A methionine sat on a helix of the target, an acyl carrier protein from Oscillospiraceae, with its oily side chain surrounded by aspartates and glutamates. An antibody Fv was designed against this acidic surface and then mutated in steps, each compared with the parent sequence, the best design up to that point. Nothing was made or assayed, so all structures and outcomes here are computed.

Target sequence: MSVEEIFQTMSELVAEQFAMEPAEVTMDTSFEEDLGADSVDLVDLVMAMEEEFEVGEIQEEDLKTLKTVGDAVNYIASKVKS

Starting Fv: VH: EVQLVQSGAEVKKPGASVKVSCKASGYRSRLYIMYWVRQAPGQGLEWIGEILSLNGETNFNEKFKSRATLTVDTSTSTAYLELSSLRSEDTAVYYCARGSGLAYWGQGTLVTVSS VL: DIQMTQSPSSLSASVGDRVTITCKASQNVSYYLAWFQQKPGKAPKGLIRSASILLSGVPSRFSGSGSGTDFTLTISSLQPEDFATYYCQQSYSDSLTFGQGTKVEIK

Antibody residues carry the label HC (heavy chain) or LC (light chain) and are numbered sequentially along each chain. Unlabelled residues belong to the target.

The first step paired HC Arg98His with LC Leu55Ser and underperformed badly in silico. HC Arg98, in CDR-H3, had formed a salt bridge with Glu16, while LC Leu55 had rested against Ala19. Neither shorter replacement kept a steady contact, and either loss could have been responsible.

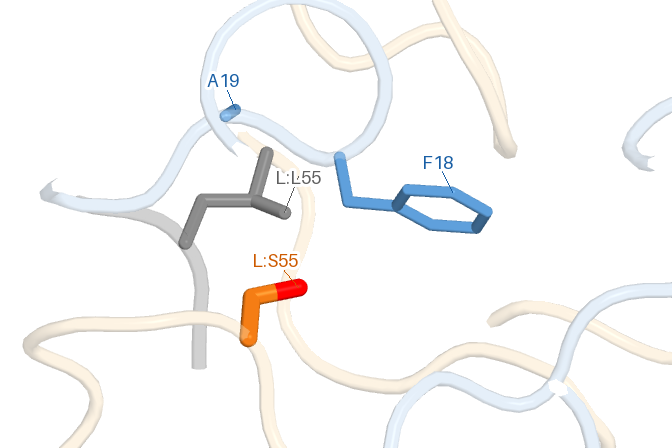
LC Leu55Ser near target Phe18 and Ala19, with the old side chain gray, the new one orange and target residues blue. Only one of the repeated predictions is pictured each time, with dashes for its possible hydrogen bonds; the discussion ignores those that don't recur across predictions.

LC Arg49Ser with LC Ser91Val was predicted to destabilize the complex severely. The framework residue LC Arg49 had lain against Phe18 and hydrogen-bonded to the backbones of Phe18 and Leu35, whereas LC Ser91 only grazed Asp38. The variant could not be placed reliably on the target, and the missing arginine seemed the likelier cause.

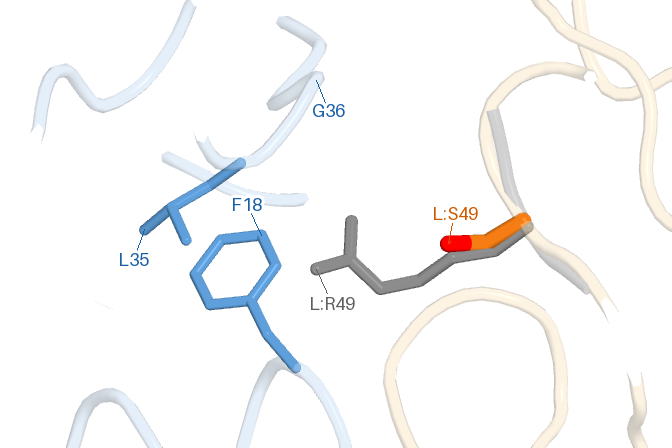
LC Arg49Ser overlaid on the earlier pose, beside target Phe18, Leu35 and Gly36.

HC Leu31Ser together with LC Tyr32Glu outperformed the starting design in silico and became the parent sequence. In CDR-H1, the leucine had touched Met47 and Glu51, and the serine retained Met47. LC Glu32 lay against Asp38 as the tyrosine had, now bringing like charges together. These contacts did not explain the gain, and neither mutation was tried alone.

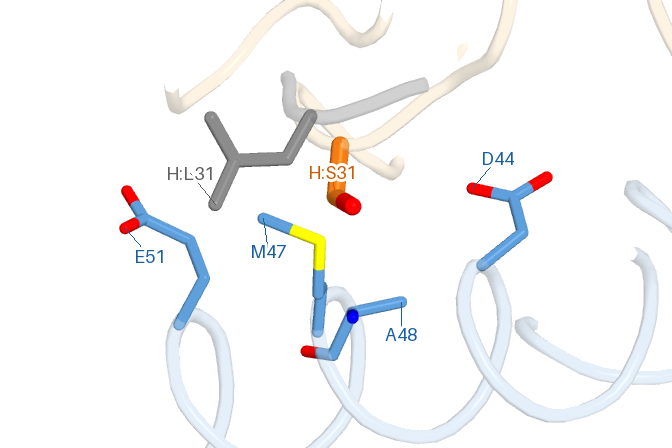
HC Leu31Ser among target Asp44, Met47, Ala48 and Glu51.

HC Leu54Arg, in CDR-H2, left predicted stability about the same and was not kept. The arginine preserved the leucine's contact with Met47 and added a salt bridge to Glu50. Exposed salt bridges often barely repay the cost of displacing water, which may have applied here.

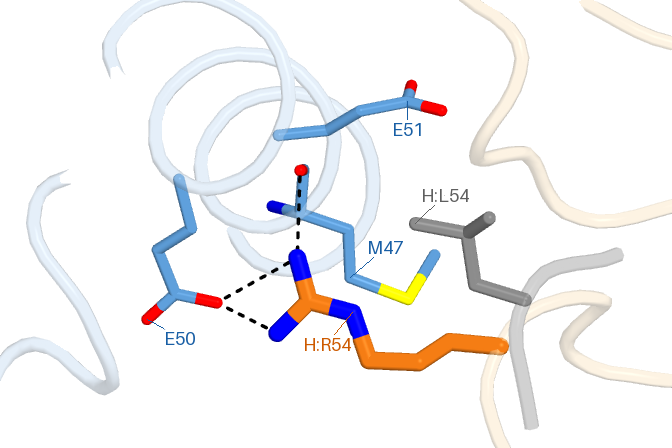
HC Leu54Arg with target Met47, Glu50 and Glu51.

Combining HC Leu52Lys with HC Leu54Arg merely matched the parent sequence in silico. Both long side chains lay against Met47, as the leucines had, and the arginine also bridged to Glu50 and touched Glu51. The lysine found no acidic partner.

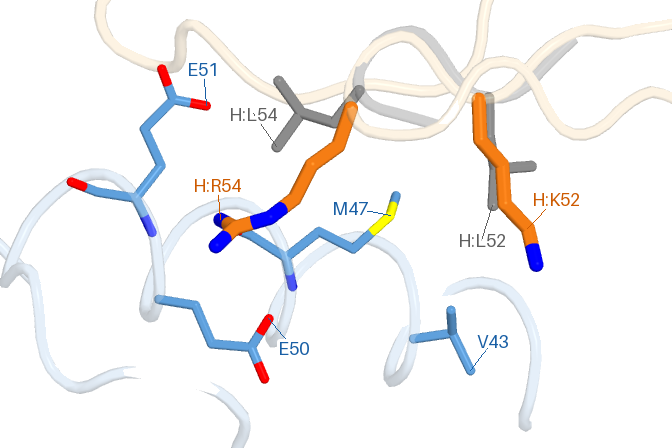
HC Leu52Lys and HC Leu54Arg near target Val43, Met47, Glu50 and Glu51.

For HC Ser29Arg plus HC Ser100Pro, the prediction was strong destabilization, with no dependable binding pose. The backbone of HC Ser29 had hydrogen-bonded to Glu16. HC Ser100 had paired backbone to backbone with Gln17, touched Phe18 and hydrogen-bonded to Asp41. Proline lacks both a hydroxyl and an amide hydrogen, so it plausibly broke that network, though the bulky arginine may have contributed.

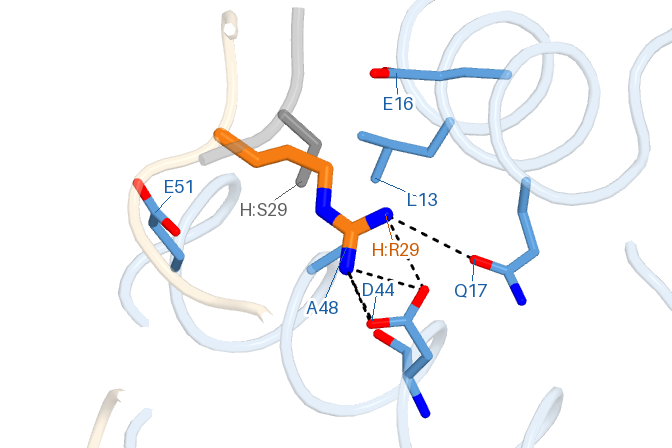
HC Ser29Arg near target Leu13, Glu16, Gln17 and Glu51.

HC Arg28Ser underperformed the parent sequence in silico. The arginine had bridged to both Glu12 and Glu52, covered Leu13 and bonded to Glu16 through its backbone. Serine only brushed Glu16, suggesting that this site needed reach and positive charge.

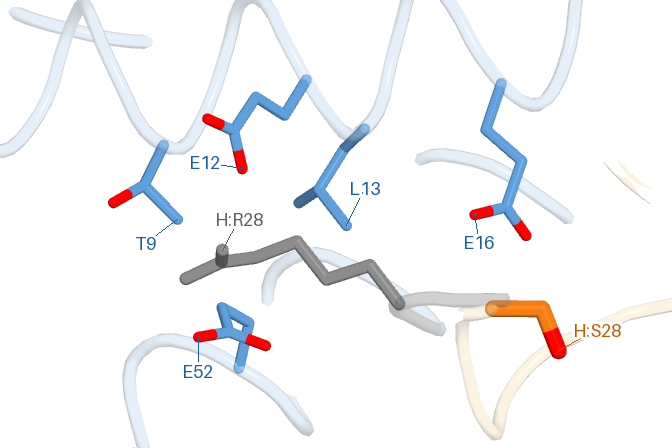
HC Arg28Ser facing target Glu12, Leu13, Glu16 and Glu52.

The next step, HC Ser100Tyr with HC Tyr104Val, was predicted to be highly destabilizing and yielded no trustworthy pose. A large ring probably fitted poorly into the serine's niche by Gln17, Phe18 and Asp41. Valine, meanwhile, could not reproduce the hydrogen bond from HC Tyr104 to the Glu16 backbone, and had less surface to offer Glu16 and Ala19.

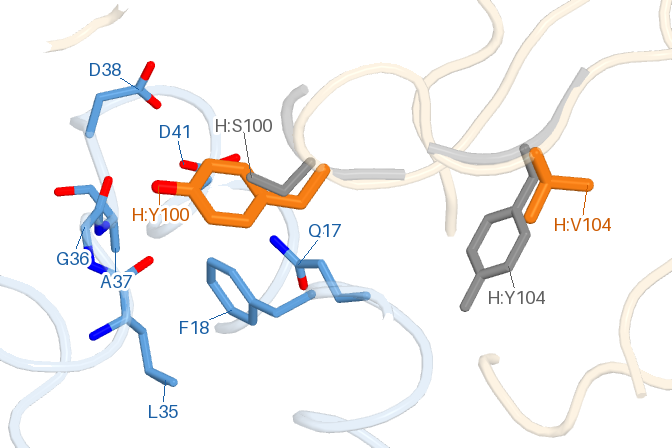
HC Ser100Tyr and HC Tyr104Val overlaid on the earlier pose, with target Gln17, Phe18, Asp38 and Asp41.

HC Leu52Lys with HC Asn55Tyr performed on a par with the parent sequence in silico and was set aside. The lysine added Val43 to the leucine's Met47 contact, while the tyrosine, like the asparagine before it, had no lasting hold on the target.

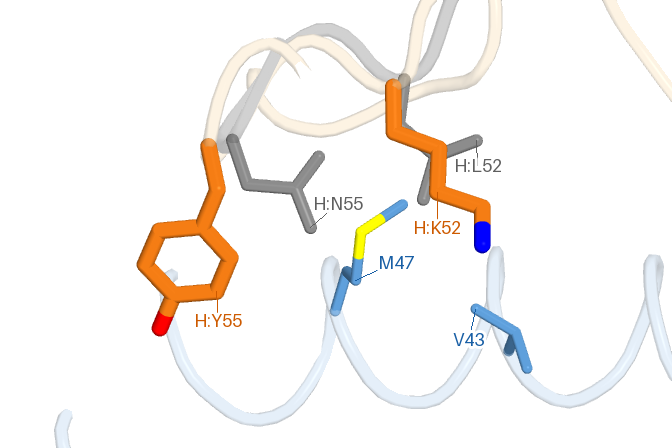
HC Leu52Lys and HC Asn55Tyr near target Val43 and Met47.

Introducing HC Ser31Asp and HC Leu54Phe was predicted to destabilize the complex. Both positions still touched Met47, and the phenylalanine gained no new partner. The aspartate's backbone bonded to Glu51, but its negative charge also came close to that glutamate, so repulsion was a possible cause.

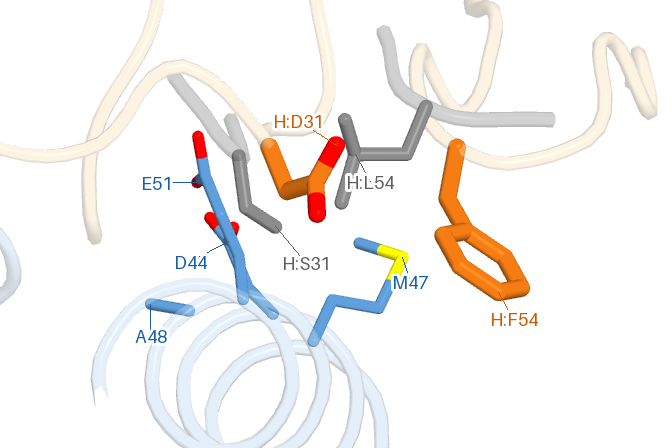
HC Ser31Asp and HC Leu54Phe with target Asp44, Met47 and Glu51.

HC Tyr27Lys with LC Arg49Tyr underperformed by a wide margin in silico, leaving the pose uncertain. The pair removed a ring that had rested on Glu16 and the arginine that had gripped the backbone at Phe18 and Leu35. Their effects could not be separated.

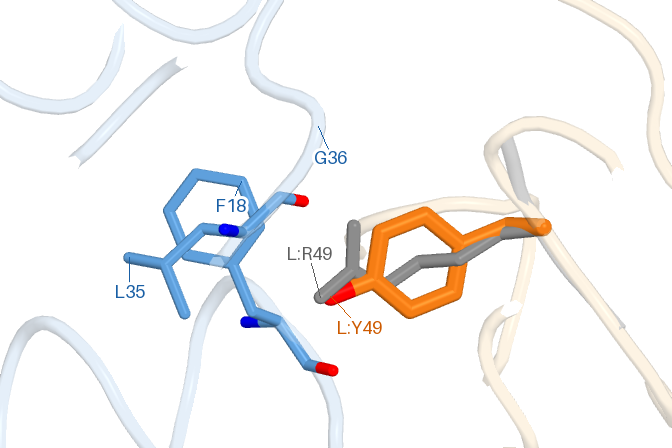
LC Arg49Tyr overlaid on the earlier pose, beside target Phe18, Leu35 and Gly36.

On its own, LC Arg49Phe was predicted to destabilize the complex greatly, again without a credible pose. A phenyl ring could in principle pack against Phe18, but cannot donate hydrogen bonds to backbone carbonyls. Taken with the serine and tyrosine variants, this pointed to a specific need for arginine's long, charged hydrogen-bond donor.

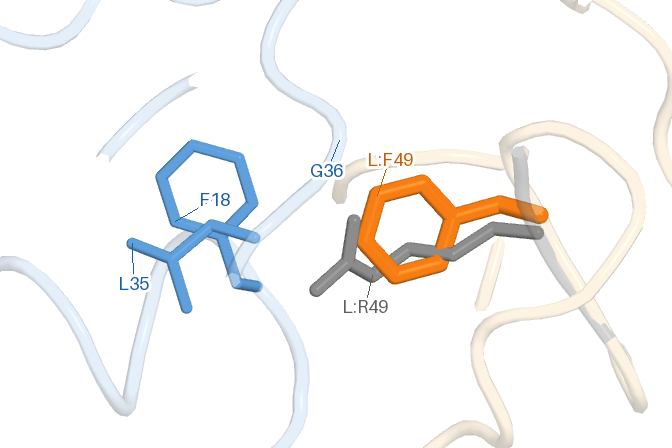
LC Arg49Phe overlaid on the earlier pose, beside target Phe18, Leu35 and Gly36.

HC Tyr104Ile underperformed in silico. Isoleucine lost the tyrosine's hydrogen bond and its packing on Glu16 and Ala19. The salt bridge from HC Arg98 to Glu16 and the contact of LC Leu55 with Ala19 vanished too, suggesting that the ring also supported its neighbours.

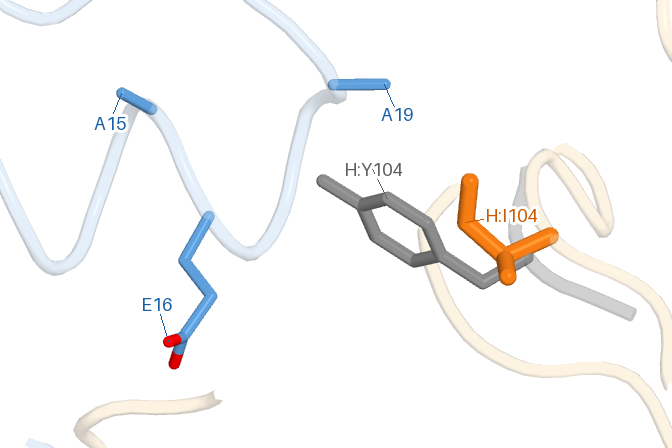
HC Tyr104Ile beside target Ala15, Glu16 and Ala19.

A large predicted destabilization followed HC Arg28Pro. Like serine, proline gave up the bridges to Glu12 and Glu52 and hardly reached Glu16, and the neighbouring HC Tyr27 slipped off Glu16. Its rigid backbone may have exacted a further price in CDR-H1.

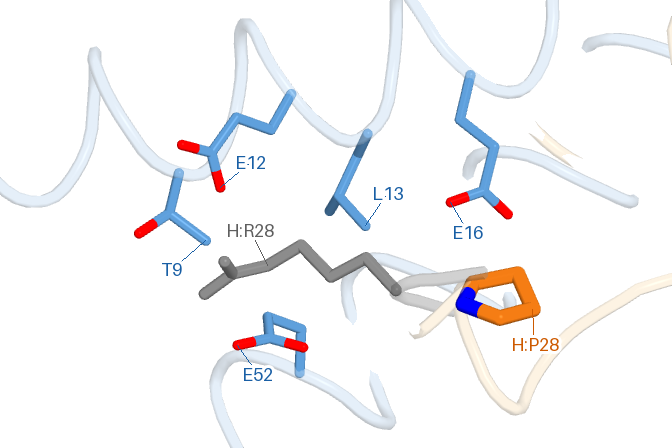
HC Arg28Pro facing target Glu12, Leu13, Glu16 and Glu52.

HC Ser29Asn was neutral in silico and was not retained. Asparagine kept the backbone bond to Glu16, packed against Leu13 and Glu16, and hydrogen-bonded to the Leu13 backbone. New bonds to Asp44 appeared nearby, but HC Tyr104 stopped packing on Glu16, so gains and losses may have cancelled.

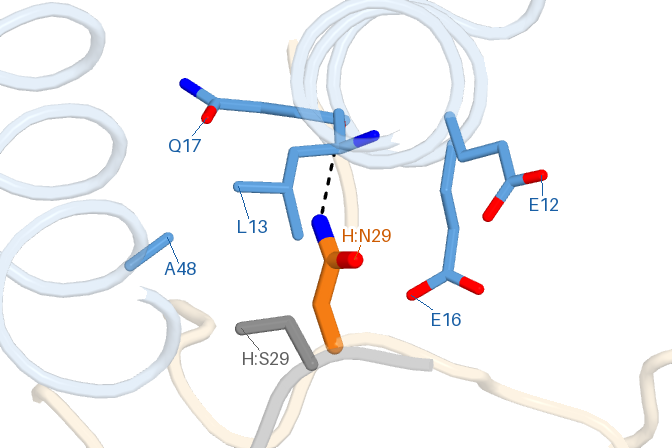
HC Ser29Asn among target Leu13, Glu16 and Gln17.

HC Asn55Tyr alone was predicted to stabilize the complex, and the variant became the parent sequence. Where asparagine had made no steady contact, tyrosine lay against Met47 and hydrogen-bonded to Glu50. A ring tipped with a hydroxyl apparently suited a methionine bordered by acids. Those contacts had been absent alongside HC Lys52, hinting that the neighbouring side chain mattered.

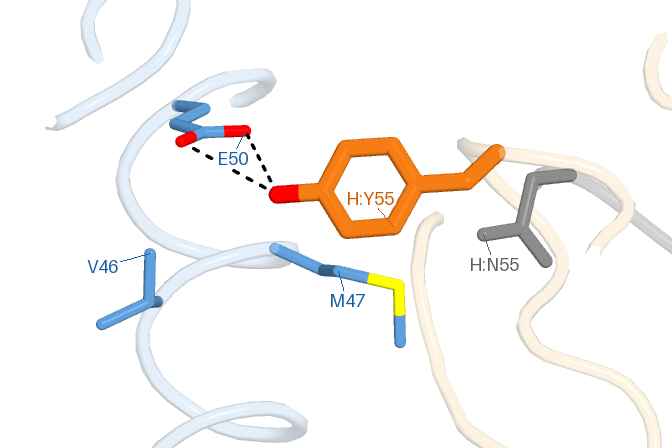
HC Asn55Tyr with target Val46, Met47 and Glu50.

HC Tyr27Phe with HC Leu54Arg outperformed this new parent sequence in silico and was carried forward. Phenylalanine preserved the ring contact with Glu16. The arginine stayed on Met47 and now bridged to both Glu50 and Glu51, while HC Arg30 gained a bridge to Glu52 and HC Ser31 lost a hydrogen bond to Glu51. Because HC Leu54Arg had been neutral earlier, the benefit could have come from the phenylalanine, from the arginine's new setting beside HC Tyr55, or from both.

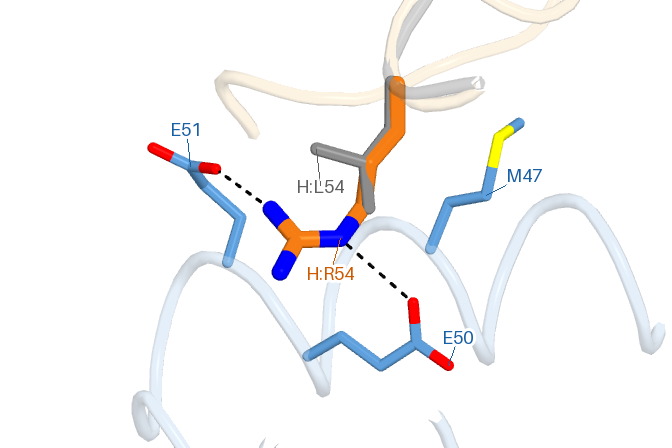
HC Leu54Arg with target Met47, Glu50 and Glu51.

HC Leu52Ile with HC Gly99Ala was predicted to destabilize the complex. Isoleucine still touched Met47, and alanine pressed on Gln17, which glycine had only skimmed. However, the HC Arg30 bridge to Glu52, the backbone bond from HC Ile33 to Asp44 and the packing of HC Arg54 on Glu50 were lost. Despite new hydrogen bonds to Glu51, either change in shape may have shifted the loops unfavorably.

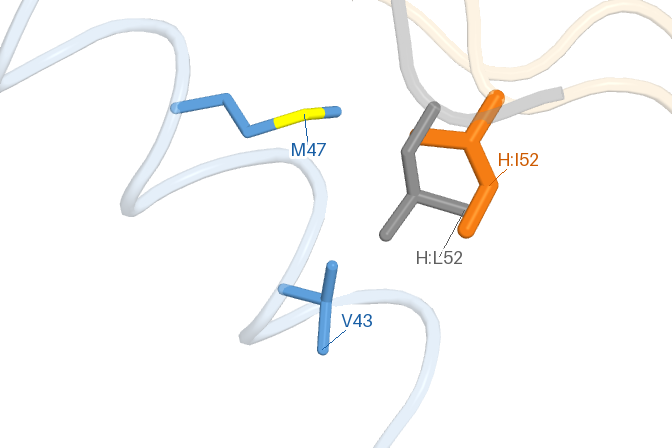
HC Leu52Ile beside target Val43 and Met47.

The best design overall therefore carried HC Tyr27Phe, HC Leu31Ser, HC Leu54Arg, HC Asn55Tyr and LC Tyr32Glu. It far outperformed the starting Fv in silico, and its interface was modelled with confidence.

Final Fv: VH: EVQLVQSGAEVKKPGASVKVSCKASGFRSRSYIMYWVRQAPGQGLEWIGEILSRYGETNFNEKFKSRATLTVDTSTSTAYLELSSLRSEDTAVYYCARGSGLAYWGQGTLVTVSS VL: DIQMTQSPSSLSASVGDRVTITCKASQNVSYELAWFQQKPGKAPKGLIRSASILLSGVPSRFSGSGSGTDFTLTISSLQPEDFATYYCQQSYSDSLTFGQGTKVEIK

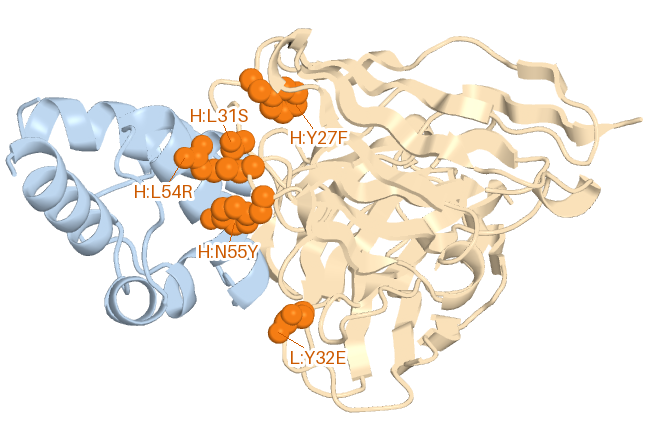
The final complex, with the target pale blue, the binder pale orange and side chains that differ from the start as orange spheres.

Against this target, the predictions favored arginines with well-placed partners: HC Arg28 between Glu12 and Glu52, and LC Arg49 at the backbone of Phe18 and Leu35. Around Glu16 they favored HC Tyr104 and, on evidence from paired mutations, HC Arg98 and a ring at HC position 27. Paired mutations also suggested keeping a small polar residue at HC position 100, near Gln17 and Asp41. Met47 and its acidic rim were best met by side chains that both pack and bond, namely HC Tyr55 and, in the final context, HC Arg54.

The predictions disfavored replacing HC Arg28, HC Tyr104 or LC Arg49, and cautioned against proline in the contact loops or an acid next to Glu51. Extra positive charge alone brought no predicted gain, even on so acidic a surface.